Interviewer: A tryptophan, the bulkiest of side chains, sits on a strand of our target, a bacterial DUF4258 domain-containing protein. The binder is a nanobody, numbered sequentially along its chain.

The target: MLDVVFIWNEEPGGNVEHIADNNLYPEDIECAYETALRFGISRSSGRQIFYGQAGDDSEILVVYEELDATTWYVVTAYRVGEEG

The starting nanobody: DVQLVESGGGLVQPGGSLRLSCAASGRTFSDDTIGWFRQAPGKAREFVVAILPDGRTADAVSLEGRFTISRDNAKNTVYLQINSLRPEDTAVYYCASSTTLRPRGLVLPGGYDYWGQGTLVTVSS

Predicted structure:
């Protein structure tokens, strides 16, 4: 089955540290994608987004870039209603 | 042999509506994930909506809920209702099925095993 691989940069300044500022972790993003049924494009940035549920069942919005069709880099993520 | 046949395409005015059909033969599709994709000239196929075997649906939020999928298992047929049509909706619309897709991966064309030949929707400008 063809599926998406998320790229996680754990170095200082990388996307793991960035989403941790919003109390989200790679496993929350992976969990949200597992059940995601809503996909779109941000009007303000033109970047791709999806909605899903984090590990604690809260709804999150994930902003990502496609490095290729199945390799995605998470730019940011936050819980719906807490947008930063 | 498995076949998916789309129908219902045509020329419509902006603001109009169309209902596309995807009739399956060669297998019962009630246990399949069925997706609709579209392709405008010169562009890649784009995910529109999908329906899972359990009845849950997925959609592209950028289409603003104008596209609704439904399934009639007795007729082995899936429908795509398109409302508030816009010129940018002009494309060939394809239905596709997979026996293995779960929510994960349903937006990816490469996860679908069978494809129809497409039906053209043209929205006049």
């Amino acid at each position: 089955m063809l599926d998406v691989v998320f790229i996680w940069n754990e170095e200082p300044g990388g996307n793991v540290e960035h989403i941790a500022d919003n109390n989200l972790y790679p496993e929350d993003i992976e969990c949200a994608y597992e059940t995601a049924l809503r996909f779109g494009i941000s009007r303000s940035s033109g970047r791709q987004i999806f909605y899903g549920q984090a590990g604690d069942d809260s709804e999150i919005l994930v902003v990502y870039e496609e490095l290729d069709a199945t390799t995605w880099y998470v730019v940011t993520a936050y819980r719906v209603g807490e947008e930063g | 042999d498995v076949q998916l046949v789309e129908s219902g395409g045509g020329l419509v005015q902006p603001g109009g509506s169309l209902r596309l059909s995807c009739a399956a033969s060669g297998r019962t599709f009630s246990d399949d994930t069925i997706g609709w994709f579209r392709q405008a000239p010169g562009k890649a196929r784009e995910f529109v909506v999908a329906i899972l075997p359990d009845g849950r649906t997925a959609d592209a939020v950028s289409l603003e809920g104008r596209f609704t999928i439904s399934r009639d298992n007795a007729k082995n047929t899936v429908y795509l209702q398109i409302n508030s049509l816009r010129p940018e909706d002009t494309a060939v619309y394809y239905c596709a099925s997979s026996t293995t897709l779960r929510p994960r991966g349903l937006v990816l064309p490469g996860g679908y095993d069978y494809w129809g030949q497409g039906t053209l929707v043209t929205v006049s400008s």

What are we going on?

Designer: Each swap's effect is deduced from a predicted complex, so structures and outcomes alike are computed, not measured. Every variant is compared with its parent, the best design so far. The starting nanobody has no reliable placement on the target.

Interviewer: Tell me whether methionine in place of Gly105, in the binder's CDR3 loop, leaves binding better or worse.

Designer: Worse, in the prediction. Neither parent nor variant docks convincingly, so there are no contacts to explain it.

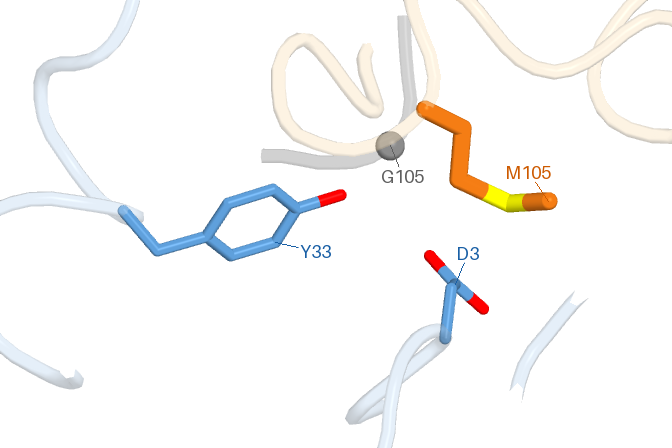
Methionine in place of Gly105 near target Asp3 and Tyr33, with the old side chain gray, the new one orange and target residues blue. Throughout, dashed lines are the polar contacts of just the one model drawn; a bond that most other predictions lack is treated as absent in the text.

Interviewer: Would you expect asparagine in place of Gly105 to help engage the target?

Designer: No, it should hinder engagement. The binder's position stays uncertain. With both a greasy and a polar replacement faring worse, the loop may rely on glycine's small size or backbone freedom.

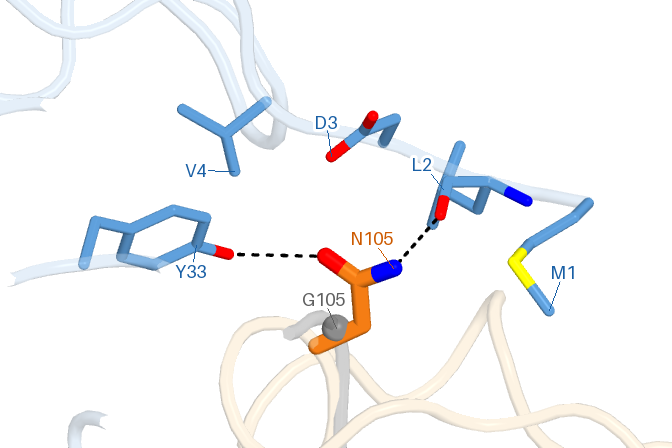
Asparagine in place of Gly105, with target Met1 through Val4 and Tyr33.

Interviewer: How do lysine in place of Gly105 and phenylalanine in place of Val107, both in CDR3, change binding?

Designer: They erode predicted binding. Again no dependable pose emerges. Losing the glycine could be enough, so this says little about phenylalanine. The starting design remains the parent.

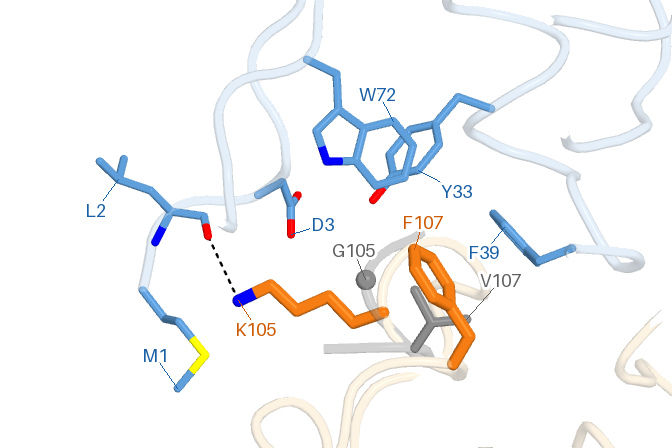
Lysine in place of Gly105 and phenylalanine in place of Val107, with target residues including Tyr33, Phe39 and Trp72.

Interviewer: What are glutamate in place of Asp59, in CDR2, and glutamine in place of Leu101, in CDR3, likely to do to binding?

Designer: Likely enhance it, and both swaps carry forward. A credible pose appears, with the backbone of Glu59 hydrogen-bonding to the backbone of the target's Leu37 and Phe39, much as neighbouring strands pair. Gln101 makes no lasting contact with the target. Backbone bonds don't explain why the longer acid would help, and either swap could be responsible.

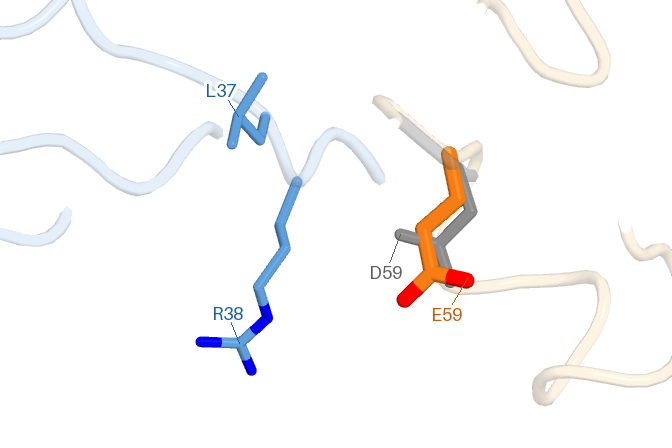
Glutamate in place of Asp59, with target Leu37 and Arg38.

Interviewer: With leucine in place of Gly105 and isoleucine in place of Leu106, does the variant bind more tightly than this new parent?

Designer: No, it is predicted to bind far less tightly. In the parent, Gly105 grazes the target's Leu2 and Tyr33, while Leu106 brushes the target's Tyr33, Ala36 and Phe39. The variant loses its defined pose. Such light contacts hardly account for that, so I suspect loop shape, although either swap might disturb it.

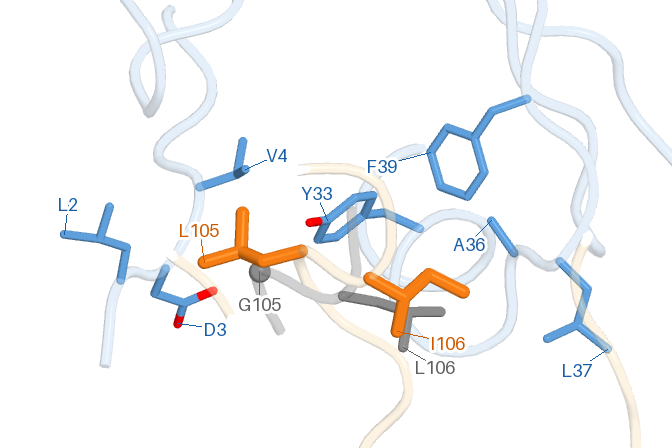
Leucine in place of Gly105 and isoleucine in place of Leu106, with target residues including Leu2, Tyr33, Ala36 and Phe39.

Interviewer: Does aspartate in place of Glu59, with methionine in place of Arg102 in CDR3, weaken binding?

Designer: Yes, the prediction says it does. The parent's Arg102 hydrogen-bonds to the backbone of target Tyr33, Glu34 and Ala36, around the end of a helix, where exposed carbonyls suit a positive donor. Methionine's side chain can't offer that. But position 59 also reverts, and with the whole pose now uncertain, I can't divide the blame.

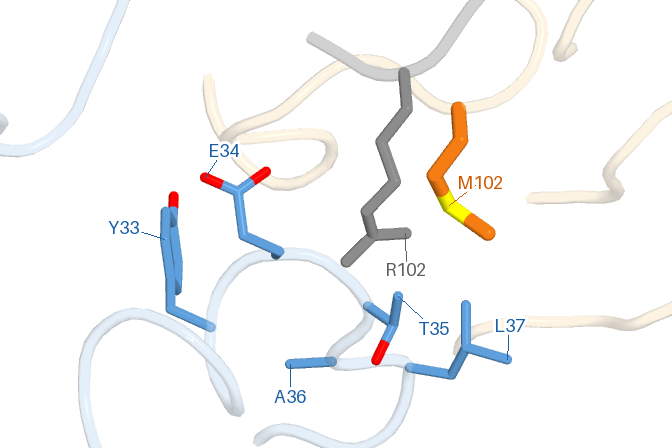
Methionine in place of Arg102, with target Tyr33 through Leu37.

Interviewer: Better or worse with glutamine in place of Gly110 and aspartate in place of Gly111, further along CDR3?

Designer: Predicted to be worse. Both glycines only skim the target's Leu2, yet the variant has no trustworthy placement. The contacts don't explain it; the added side chains might restrict how the loop bends.

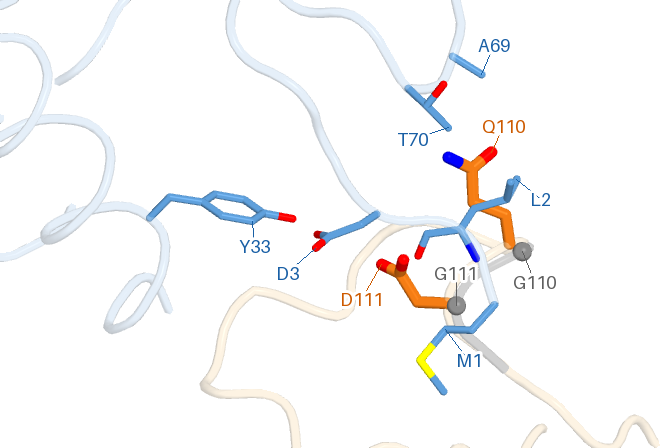
Glutamine in place of Gly110 and aspartate in place of Gly111, laid onto the parent's pose, with target residues including Met1, Leu2 and Asp3.

Interviewer: Should isoleucine in place of Arg56, in CDR2, and methionine in place of Leu108, in CDR3, help engagement?

Designer: No, they should hinder it. In the parent, Arg56 rests against the target's Leu37, and Leu108 against the target's Thr70. Both replacements are hydrophobic and could in principle pack too, but the variant fails to settle anywhere. The cause is unclear, and the parent stays.

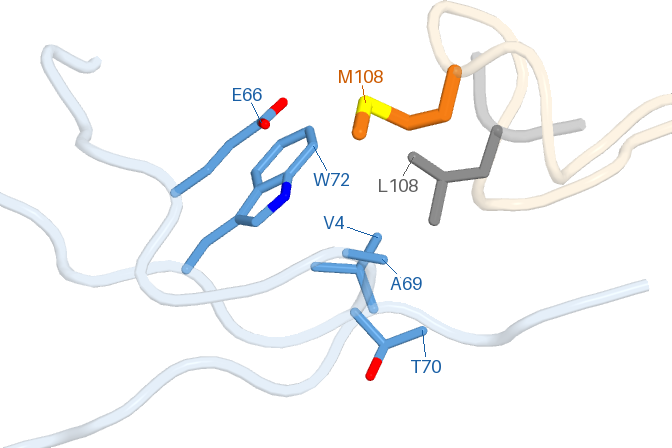
Methionine in place of Leu108, with target residues including Ala69, Thr70 and Trp72.

Interviewer: How does isoleucine in place of Val107 change binding?

Designer: It boosts predicted binding, and this variant becomes the parent. Valine already lies against the target's Phe39 and Trp72. Isoleucine keeps both contacts, and the binder's neighbouring Leu106 now packs against Phe39 too. It retains valine's branching and adds one carbon, which plausibly fills this aromatic patch more snugly. As a lone swap, it earns the credit.

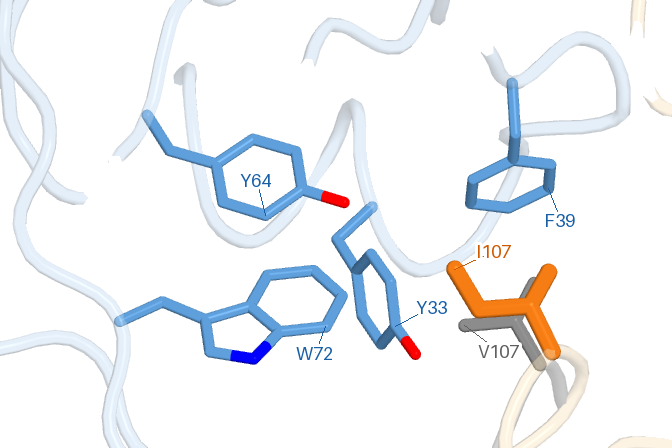
Isoleucine in place of Val107, with target Tyr33, Phe39, Tyr64 and Trp72.

Interviewer: What's the likely effect of glutamate in place of Leu108 and serine in place of Gly111?

Designer: Likely enhanced binding, so both are kept. In this parent, Leu108 leans on the target's Leu2, and Gly111 just reaches the target's Met1 and Leu2. Neither new residue holds a steady contact, and the pose shifts.

The binder's framework residue Val61 gains packing against target Tyr51. Arg102 gives up its hydrogen bonds to the backbone of target Tyr33 and Ala36, but gains a salt bridge with target Glu34 and packs against target Asp3, which the binder's Arg104 leaves. The benefit seems indirect, perhaps from polar residues letting the loop reseat, and I can't assign it to either swap.

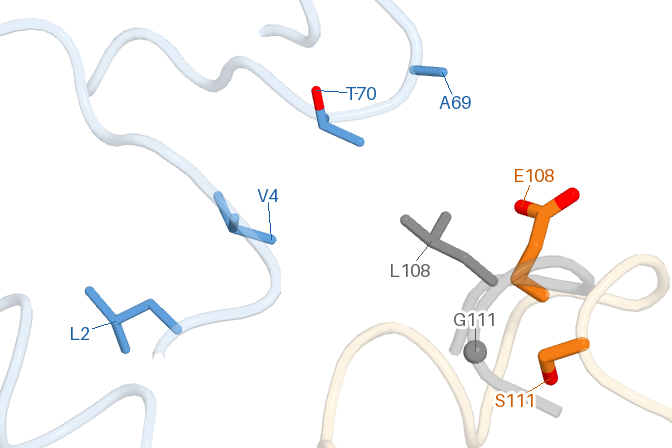
Glutamate in place of Leu108 and serine in place of Gly111, with target Leu2, Val4, Ala69 and Thr70.

Interviewer: Does a variant with lysine in place of Arg56 and leucine in place of Arg102 bind more tightly than that?

Designer: No, far less tightly by the prediction. The parent has Arg56 against target Leu37, and Arg102 between two target acids, Asp3 and Glu34. The variant has no convincing pose. Lysine preserves the charge at 56, whereas leucine cannot form the salt bridge, making 102 the likelier culprit, though it isn't isolated.

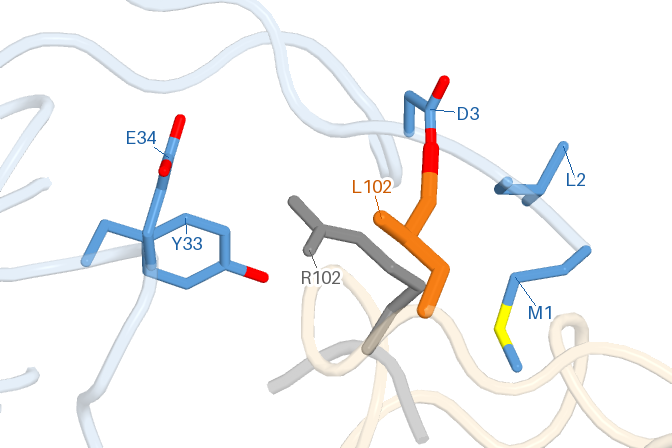
Leucine in place of Arg102, with target residues including Asp3, Tyr33 and Glu34.

Interviewer: Does isoleucine in place of Pro103, in CDR3, weaken binding?

Designer: Yes, the predicted loss is large. Proline nestles against Tyr33 and Glu34 on the target's helix. With isoleucine the pose shifts, and the residue instead meets target Phe39, Ile41 and Gln48. Meanwhile the binder's Arg56, Arg102 and Arg104 lose their packing against target Leu37, Asp3 and Val4, respectively. Proline's ring restricts the backbone, so it may be holding its neighbouring arginines in position.

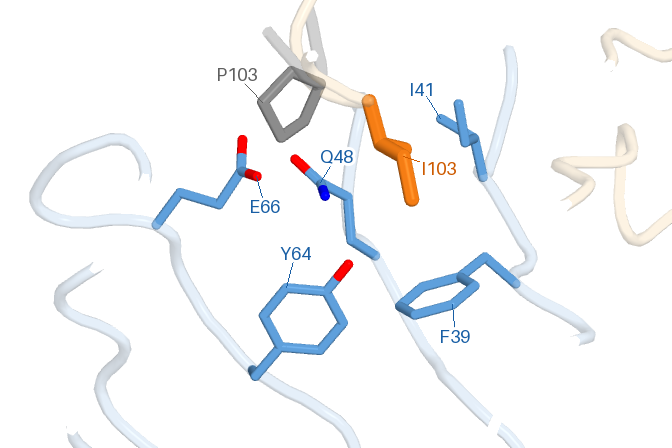
Isoleucine in place of Pro103, with the parent laid onto the new pose and target residues including Phe39, Ile41 and Gln48.

Interviewer: Tell me whether valine in place of Arg102 and phenylalanine in place of Pro103 leave binding better or worse.

Designer: Far worse, as modelled, and no reliable pose remains. Valine has no charge to pair with target Glu34. Phenylalanine might seem a good partner for target Tyr33, but it lacks the backbone constraint of the proline that sits there. Either loss could matter.

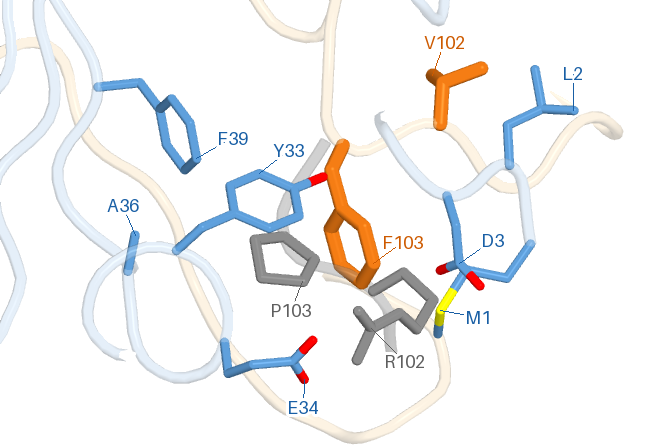
Valine in place of Arg102 and phenylalanine in place of Pro103, with target residues including Asp3, Tyr33 and Glu34.

Interviewer: Would you expect tyrosine in place of Arg102 and alanine in place of Pro103 to help?

Designer: No, they should hinder engagement badly. The parent's contacts with target Asp3, Tyr33 and Glu34 give way to an uncertain placement. Tyrosine can donate a hydrogen bond and alanine is compact, but this pairing apparently can't substitute for a positive charge beside a rigid ring.

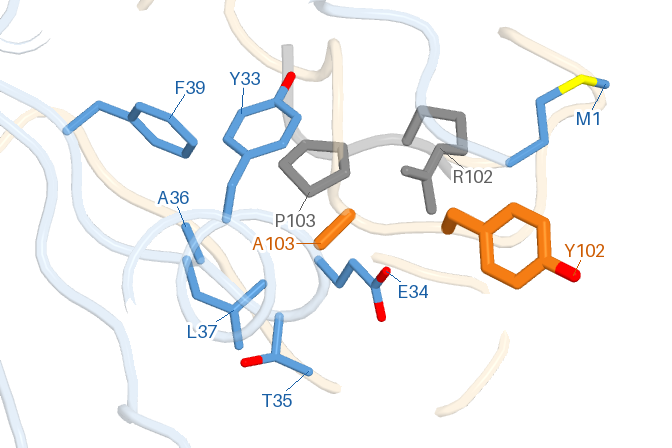
Tyrosine in place of Arg102 and alanine in place of Pro103, with target residues including Tyr33 and Glu34.

Interviewer: How do aspartate in place of Ala58, in CDR2, and serine in place of Arg102 change binding?

Designer: They sharply erode predicted binding, leaving no settled pose. Ala58 packs against the target's Leu37, an unwelcoming neighbour for a charged group. Serine is short and neutral, a poor stand-in for the arginine reaching target Glu34. Both are plausible causes.

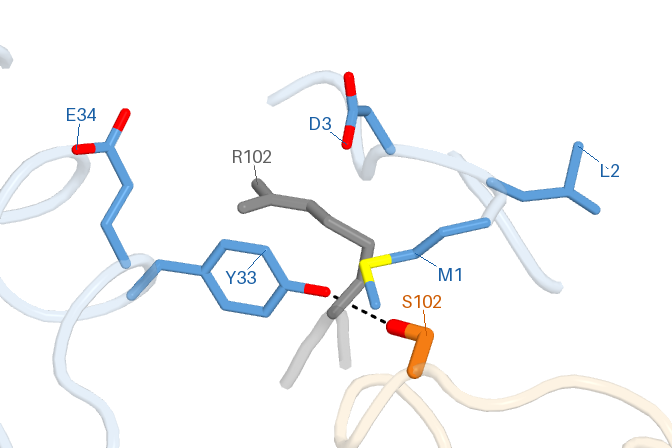
Serine in place of Arg102, with target residues including Asp3, Tyr33 and Glu34.

Interviewer: What are arginine in place of Asp54 and leucine in place of Thr57, both in CDR2, likely to do?

Designer: Likely diminish binding a great deal. Asp54 has no persistent target contact and Thr57 only grazes target Leu37, yet the variant can't be placed with confidence. Contacts don't account for it. The charge reversal or extra bulk might distort CDR2 itself.

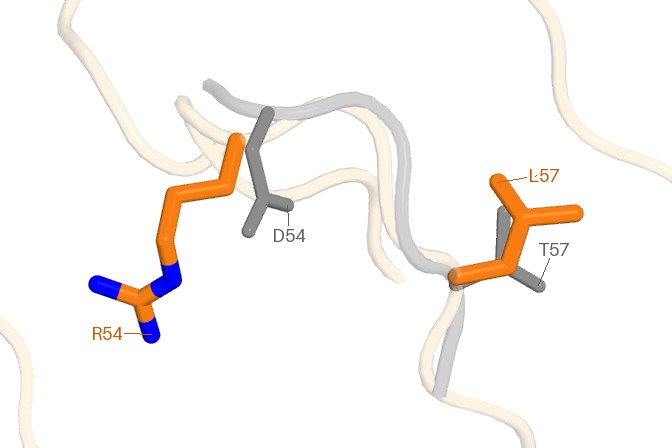
Arginine in place of Asp54 and leucine in place of Thr57, laid onto the parent's pose, with no target residue near enough to draw.

Interviewer: With valine in place of Leu52, in CDR2, and proline in place of Arg102, is binding tighter than the parent's?

Designer: No, it is computed to be much weaker, with no dependable docking. Leu52 has only a glancing contact with target Leu37. Proline removes the charge facing target Asp3 and Glu34 and may also bend CDR3 differently. I suspect the proline more, without being able to clear the valine.

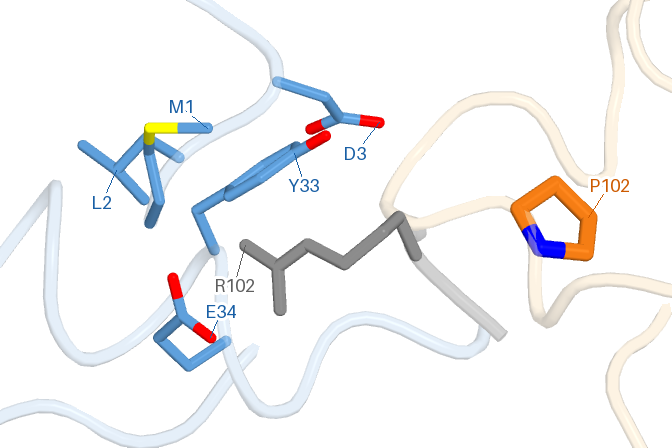
Proline in place of Arg102, laid onto the parent's pose, with target residues including Asp3, Tyr33 and Glu34.

Interviewer: Does glycine in place of Arg104, in CDR3, weaken binding?

Designer: Yes, severely in the prediction. Arg104 lies against the target's Val4, Tyr33 and Trp72. Its backbone hydrogen-bonds to that tyrosine, and its side chain to the backbone of target Ala69. With glycine alone, the defined pose disappears. Arginine probably serves twice here, with a long stalk for packing and a polar tip for bonding, and glycine also loosens the loop.

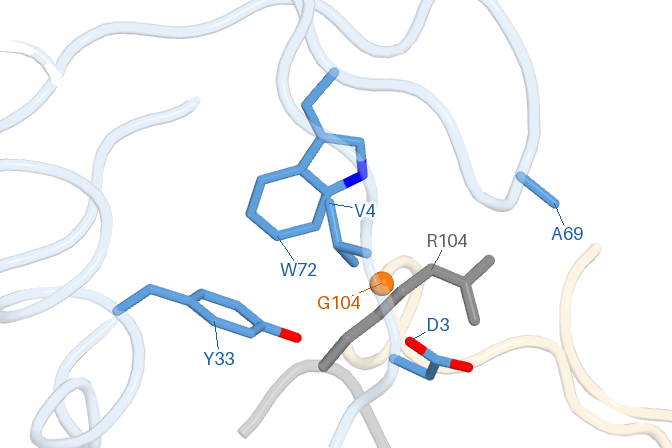
Glycine in place of Arg104, with target Asp3, Val4, Tyr33, Ala69 and Trp72.

Interviewer: Better or worse with leucine in place of Pro103?

Designer: Far worse, the prediction says. Proline's fit against target Tyr33 and Glu34 is replaced by no clear pose at all. Taken with isoleucine, this suggests that being hydrophobic isn't sufficient here, and that proline's shape matters.

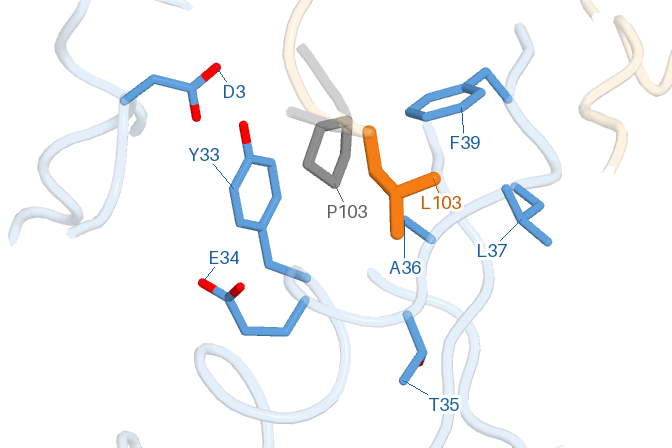
Leucine in place of Pro103, laid onto the parent's pose, with target residues including Tyr33 and Glu34.

Interviewer: Which design comes out best overall?

Designer: The one carrying Glu59, Gln101, Ile107, Glu108 and Ser111. It is predicted to bind far better than the start, though the modelled interface is only moderately certain and real binding is unknown.

Its sequence: DVQLVESGGGLVQPGGSLRLSCAASGRTFSDDTIGWFRQAPGKAREFVVAILPDGRTAEAVSLEGRFTISRDNAKNTVYLQINSLRPEDTAVYYCASSTTQRPRGLIEPGSYDYWGQGTLVTVSS

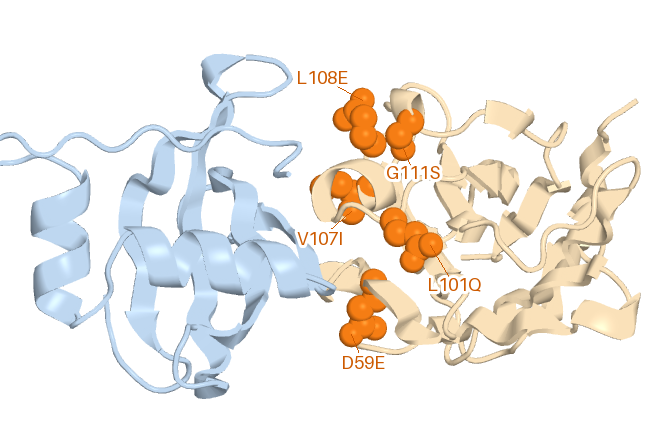
The whole final complex, with the target pale blue, the binder pale orange and side chains that differ from the start as orange spheres.

Interviewer: So what does this target want from a binder?

Designer: The predictions favor two adjoining grips. In one, the binder's Glu59 pairs its backbone with target Leu37 and Phe39. Val61 adds another backbone bond to that phenylalanine and packs against it and target Arg38 and Tyr51, while Arg56 and Ala58 cover target Leu37. That region seems to need an accessible backbone with nonpolar surface alongside.

In the other, CDR3 supplies a positive Arg102 for target Glu34, a rigid Pro103 against the helix, a long, hydrogen-bonding Arg104 across target Val4, Tyr33 and Trp72, and a branched, hydrophobic Ile107 on target Phe39. Lone swaps support the choices at 103, 104 and 107; Arg102 only ever changes in company. Glycine is favored at 105, and polar residues suit 108 and 111 as the glutamate and serine pair.

The predictions argue against replacing the proline or glycine, stripping either of those CDR3 arginines, or assuming that a residue with little target contact is free to change.